Student: The target is UPF0102 protein DBY00_08450 from Bacteroidota, possibly just one domain of it: MTIDEKKIISPSYALGIEGEDMAADYLSSSGYVILERRFRIHSIEIDIIASKGKELVFVEVKTRSSDFFASPESAVNVKKQKRMILAADYYVRERGIDAEIRFDIVSVVRNRDTEHISHIKNAFPPFV

The starting design is a 64-residue minibinder: MEGLSEETKREVEEDREEVKRIVEEYGVKDLAEFVRVLNEISDGMPSSKVRRLRRMAAIYFALQ

Modelled complex:
């Protein structure tokens, strides 16, 4: 019997997974089709890839446990934006997808008493 | 490039070079100008190629 198959999930990691699940459910209930979760390419990870109509959306999920507003401007820095644009470009080329690309943030604030989801569309342009 | 086909690698390189040529030929200074120029010169170009060039231009100017 091997003990290395026993896994312990830290509270902060569990919060992140639960937040991503909530974001996916929110998007699905909003009419999006979830195409990928935790997609990895070229050492870049995209939390959720979804579609609605003619749009292909690459979503960053931000999970927080506090009611106090964290700085929304710290959501995705320019280096991360470049990496997400690159990952999106690779994704559509490999799959032969001809669609407009959009980058969104889903912000999840969750604690014992509060659950709030904000969907920020076009969080940064696909051209920058 | 993890998991990328050779065809995709060639297409990326070709599109990068085309973005560079457009920037140099038209004296493009930023992404907004690139999009405007591309709209003017893209007559007859497949929409998929126009989209690829816009994405590549975004990457190009982010590296500047």
């Amino acid at each position: 019997m091997t003990i290395d198959e026993k896994k312990i999930i830290s509270p902060s990691y569990a919060l992140g997974i639960e937040g991503e699940d909530m974001a996916a459910d929110y998007l699905s209930s909003s009419g999006y089709v979830i195409l990928e979760r935790r997609f990895r390419i070229h050492s870049i990870e995209i939390d959720i890839i979804a579609s609605k109509g003619k749009e292909l959306v690459f979503v960053e999920v931000k999970t927080r446990s506090s009611d106090f507003f964290a700085s929304p401007e710290s959501a995705v820095n320019v280096k991360k934006q470049k990496r997400m644009i690159l990952a999106a470009d690779y994704y559509v080329r490999e799959r032969g997808i001809d669609a407009e690309i959009r980058f969104d943030i889903v912000s999840v604030v969750r604690n014992r008493d509060t659950e709030h989801i904000s969907h920020i569309k076009n969080a940064f342009p696909p051209f920058v | 490039m993890e998991g990328l086909s050779e065809e995709t690698k060639r297409e990326v390189e070709e599109d990068r070079e085309e973005v560079k040529r457009i920037v140099e030929e038209y004296g493009v200074k930023d992404l907004a100008e690139f999009v405007r120029v591309l709209n003017e010169i893209s007559d007859g170009m497949p929409s998929s190629k126009v989209r690829r060039l816009r994405r590549m231009a975004a990457i190009y100017f982010a590296l500047q």

How does it sit?

Tutor: The structures and binding effects here are all predicted by a model, so none should be taken as an experimental finding. The binder's helix 3 lies along the target helix running from K82 to E94, and also reaches target D98, E100, I101 and F127. Its opening loop and helix 1 meet target I41, Y90, R93 and E94, while helix 2 touches F127.

Student: Binder M56, in helix 3, only grazes target D89 and R93. What is the expected affinity change for M56F?

Tutor: A large decrease. The mutant has no reliable pose, so I can only infer that a rigid ring is too bulky here.

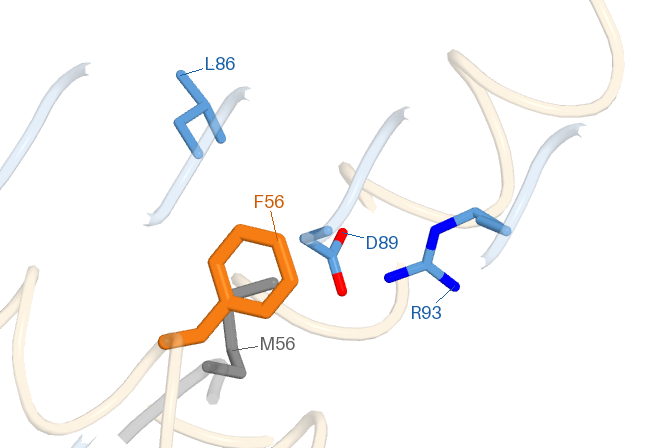
M56F near target L86, D89 and R93, with the old side chain gray, the new one orange and target residues blue. Here and below, any dashes link polar atoms that lie close in one sampled model; the text counts only contacts that most of the models share.

Student: L63, near the end of helix 3, rests on target K82. Is L63F an upgrade?

Tutor: Yes, a large predicted upgrade, and it becomes the parent. F63 stays on K82, binder A62 gains a backbone hydrogen bond to that lysine, and binder I59 now meets target D89. The ring probably covers the lysine's hydrocarbon stem better.

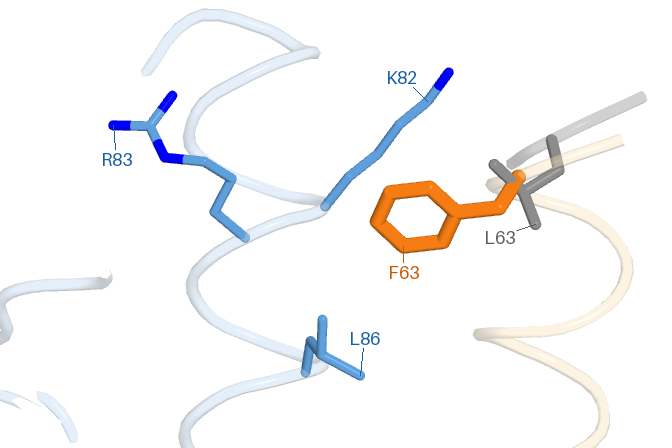
L63F beside target K82, R83 and L86.

Student: Back to M56 and its faint contact with target D89 and R93. Tell me whether M56S affects binding.

Tutor: It seems to: predicted binding improves, and the mutation is kept. S56 hydrogen-bonds to target R93. A small polar residue may suit this charged spot better than a long greasy one.

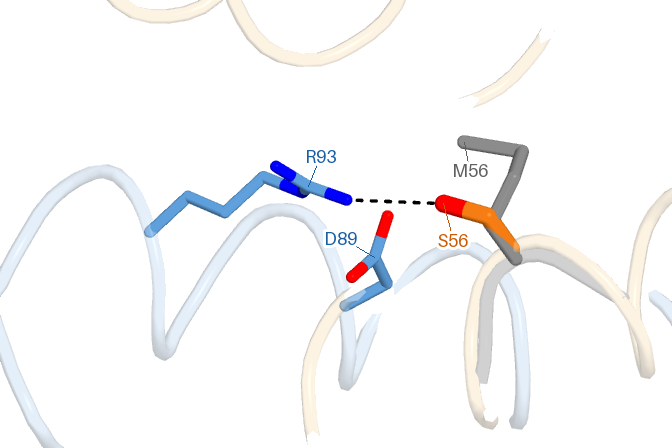
M56S beside target D89 and R93.

Student: A32, in helix 2, brushes target V128, and R51, in helix 3, forms salt bridges with target D98 and E100. Rate A32N with R51Y: helps, hurts, or neutral?

Tutor: Hurts badly in the prediction, leaving no dependable pose. Removing a positive charge between two acids is a plausible cause, but A32N could share the blame.

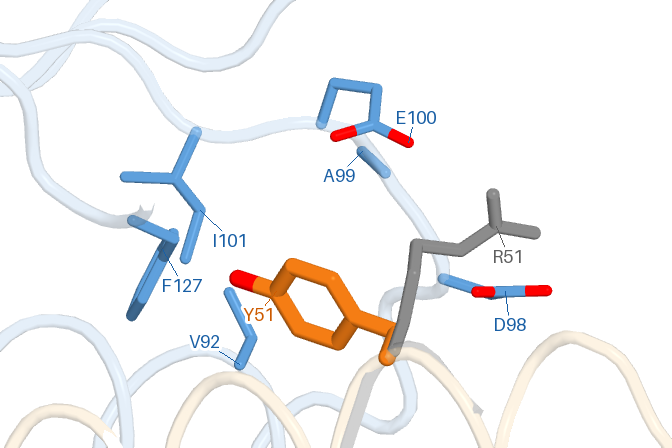
R51Y, laid onto the parent's pose, with target V92, D98, A99, E100, I101 and F127.

Student: I59, in helix 3, sits against target L86 and D89. What affinity change is expected for I59V?

Tutor: None to speak of, so the parent stays. Valine keeps both contacts, suggesting that the extra methyl group is dispensable. Binder S56 loses its hydrogen bond, so that bond may not be why serine helps.

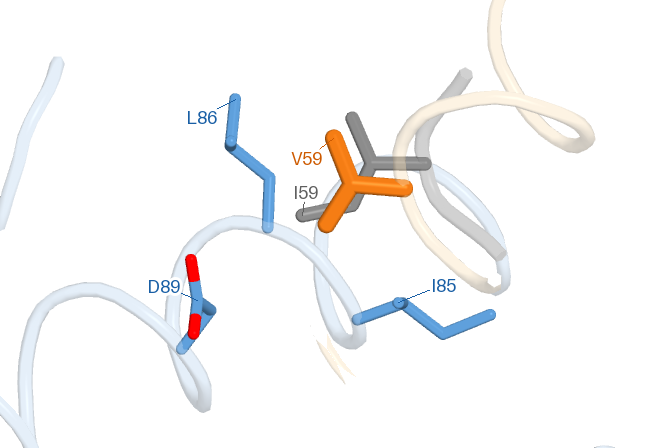
I59V beside target I85, L86 and D89.

Student: R55, also in helix 3, touches target F127 and forms a salt bridge with D89, but lies near the positive R93. Is R55L together with I59V an upgrade?

Tutor: Yes, a predicted upgrade, and both mutations enter the parent. L55 packs against target D89, I101 and F127, while V59 adds I85. Since I59V alone is neutral, R55L probably deserves the credit. Filling a hydrophobic patch and removing repulsion from R93 seem to outweigh the lost salt bridge.

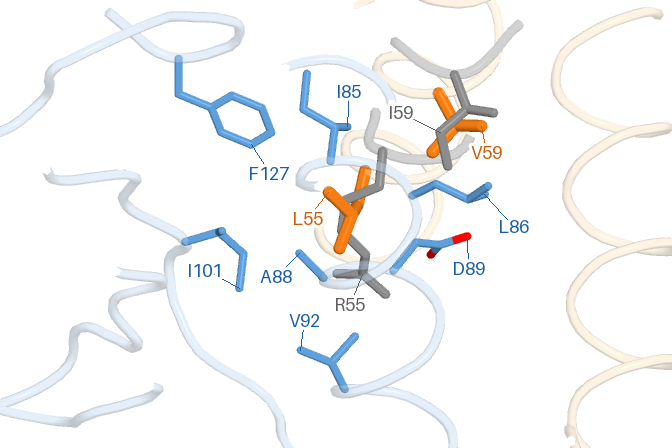
R55L and I59V among target I85, L86, A88, D89, V92, I101 and F127.

Student: With L55 now against target D89, I101 and F127, tell me whether L55S affects binding.

Tutor: It seems to: modelled binding weakens sharply. Serine hydrogen-bonds to D89 but no longer packs against I101 or F127, and one polar bond apparently cannot replace that coverage.

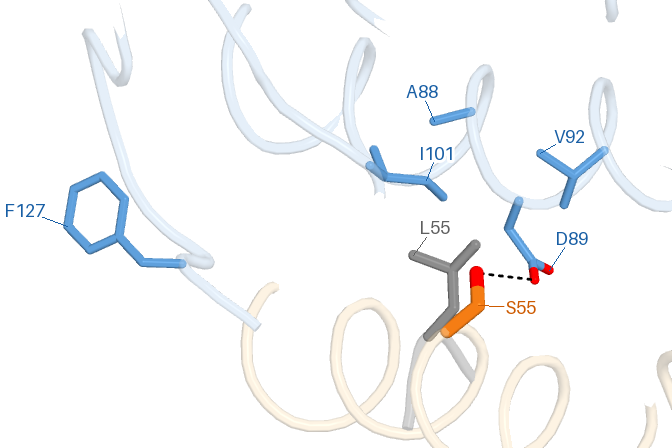
L55S with target A88, D89, V92, I101 and F127.

Student: In this parent, S56 only skims target D89 and R93. How would you rate S56P?

Tutor: It is predicted to hurt a great deal. P56 contacts D89, but binder R51 loses its hold on target A99 and E100. Proline lacks the backbone NH that a helix needs, so it probably distorts helix 3.

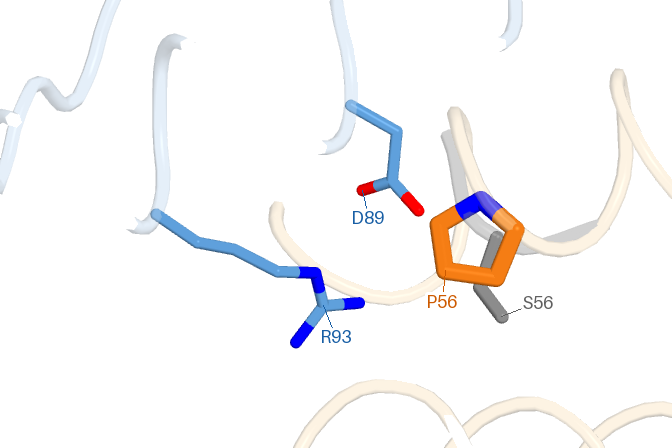
S56P beside target D89 and R93.

Student: R54, in helix 3, has a salt bridge to target E100. What is the expected affinity change for R54N?

Tutor: Essentially none. N54 makes no lasting target contact, and binder R51 also loses its bridge to E100. Pairing with that glutamate seems to contribute little, perhaps because water competes for it.

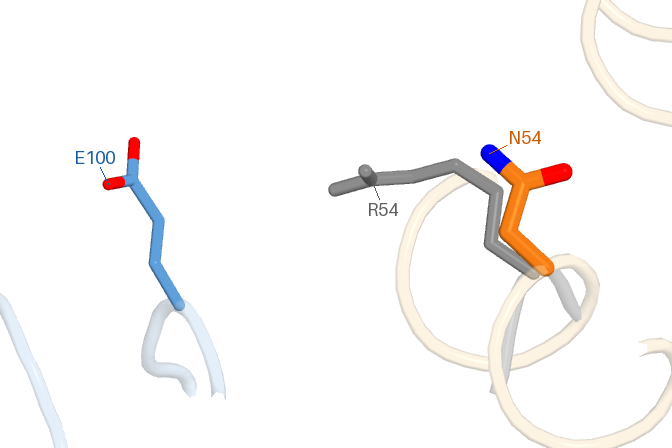
R54N beside target E100.

Student: R52, in the same helix, leans on target R93, positive against positive. Is R52Q an upgrade?

Tutor: No, the model makes it more of a sidegrade. Q52 keeps the contact without the charge, so any repulsion here is probably mild.

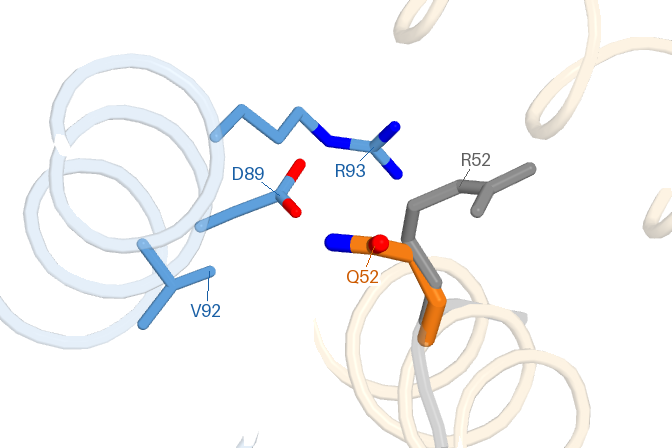
R52Q near target D89, V92 and R93.

Student: V12, in helix 1, packs against target Y90 and R93, and L31, in helix 2, against target P126. Does V12T with L31R affect binding?

Tutor: It seems to: predicted binding weakens. T12 leaves Y90 and only grazes D89 and R93, while R31 just brushes the target's tail from P125 to V128. Both swap hydrophobic packing for polar groups, so either could be responsible.

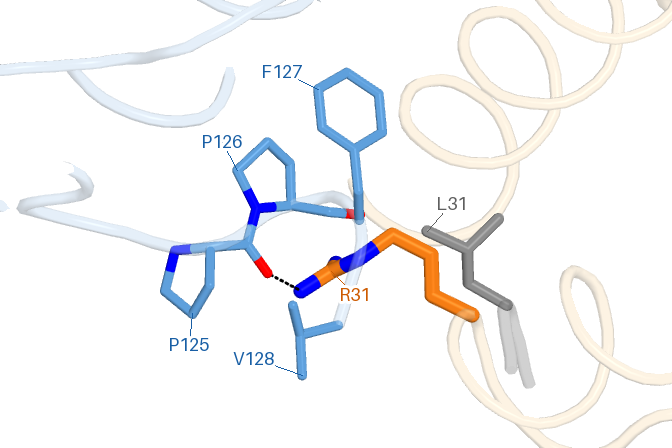
L31R beside target P125, P126, F127 and V128.

Student: Take L31 by itself, still on target P126. Rate L31H: helps, hurts, or neutral?

Tutor: Neutral, as modelled. H31 settles on target F127 instead, and binder A58 shifts from P126 to F127 too. The tail seems to accept more than one arrangement, though that doesn't clear arginine.

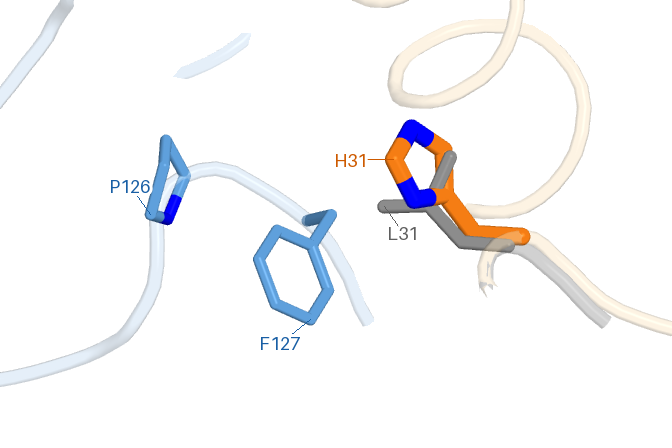
L31H beside target P126 and F127.

Student: A58, in helix 3, also rests on target P126. What affinity change is expected for A58M?

Tutor: None of note. Methionine reaches toward target I85 and F103 but hardly contacts them, and binder L31 comes off P126. The added length apparently finds no snug pocket.

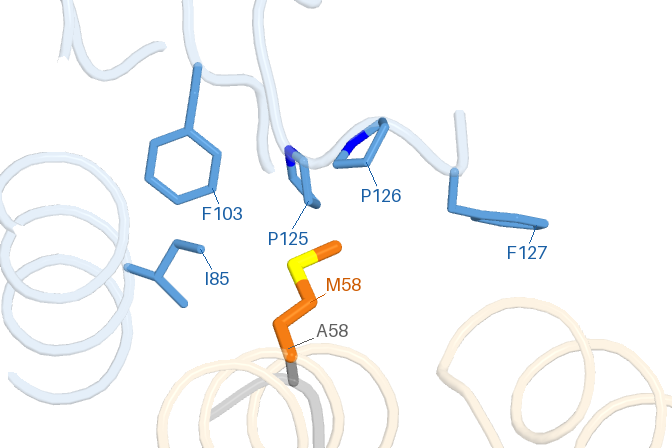
A58M with target I85, F103, P125, P126 and F127.

Student: In the opening loop, M1 lightly touches target R40, and S5 hydrogen-bonds to target E94 through both backbone and side chain. Is M1E with S5V an upgrade?

Tutor: No, a large predicted downgrade. Neither new residue holds on to the target, binder E2 loses its backbone bond to target H42, and binder L4 leaves target I41 and Y90. Valine's lack of a hydroxyl may unmoor the loop, but its effect can't be separated from that of M1E.

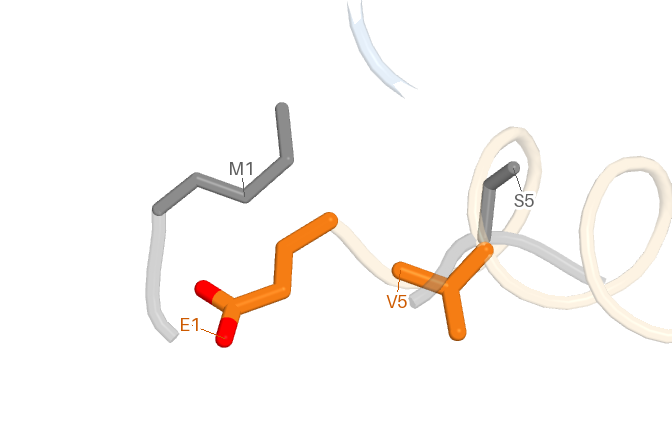
M1E and S5V, with the parent binder laid onto the new pose and no target residue close enough to draw.

Student: Starting again from S5 and its bonds to target E94, tell me whether S5R affects binding.

Tutor: It doesn't appear to in the prediction. R5 keeps the backbone bond, forms a salt bridge with E94 and hydrogen-bonds to the backbone of target R93 and E94. The extra contacts bring no clear gain, perhaps because pinning down a flexible arginine has a cost.

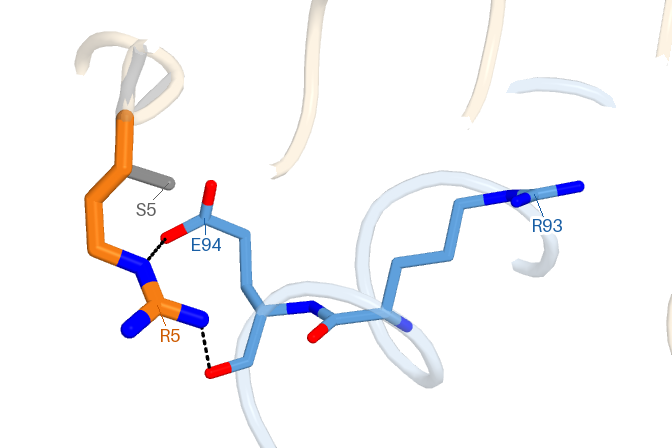
S5R beside target R93 and E94.

Student: Return to L55, against target D89, I101 and F127. How do you rate L55W?

Tutor: It hurts severely, by prediction. W55 retains D89 and I101 but loses F127, and binder E11 and D15 stop packing against target R93. Tryptophan is probably too large, as serine is too small and polar.

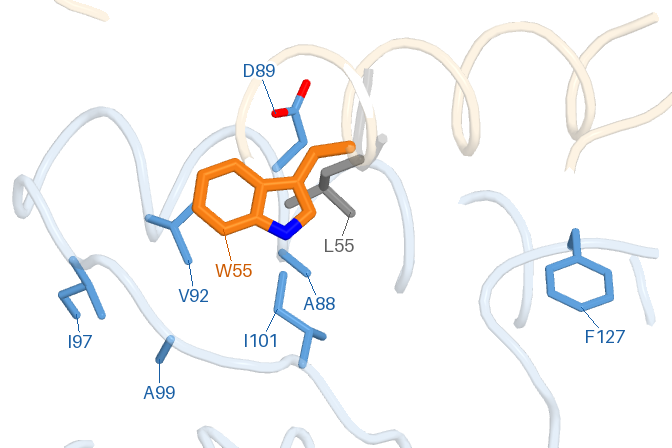
L55W among target A88, D89, V92, I97, A99, I101 and F127.

Student: Which design comes out best overall?

Tutor: The one carrying R55L, M56S, I59V and L63F, predicted to bind far better than the start and with a confidently modelled interface: MEGLSEETKREVEEDREEVKRIVEEYGVKDLAEFVRVLNEISDGMPSSKVRRLRLSAAVYFAFQ

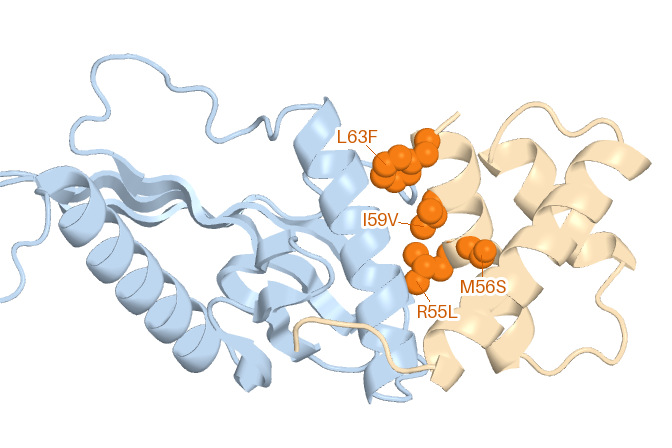
The final complex, with the target pale blue, the binder pale orange and side chains that differ from the start as orange spheres.

Student: So what does this target want from a binder?

Tutor: The predictions favor well-sized side chains along the binder's helix 3. That means a medium hydrophobe like leucine at 55 for target I101 and F127, a small residue like serine at 56, valine or isoleucine at 59 against target L86, and phenylalanine at 63 on target K82 and L86. They disfavor serine or tryptophan at 55, and phenylalanine or proline at 56.

On weaker evidence, from paired mutations, they favor keeping binder R51 by target D98, a hydrophobic V12 on target Y90, and a hydrogen-bonding side chain at 5 for target E94. Binder E11 and D15 pair with target R93 but are untested. Positions 31, 52, 54 and 58 each tolerate a substitution, and an extra salt bridge alone brings no predicted gain.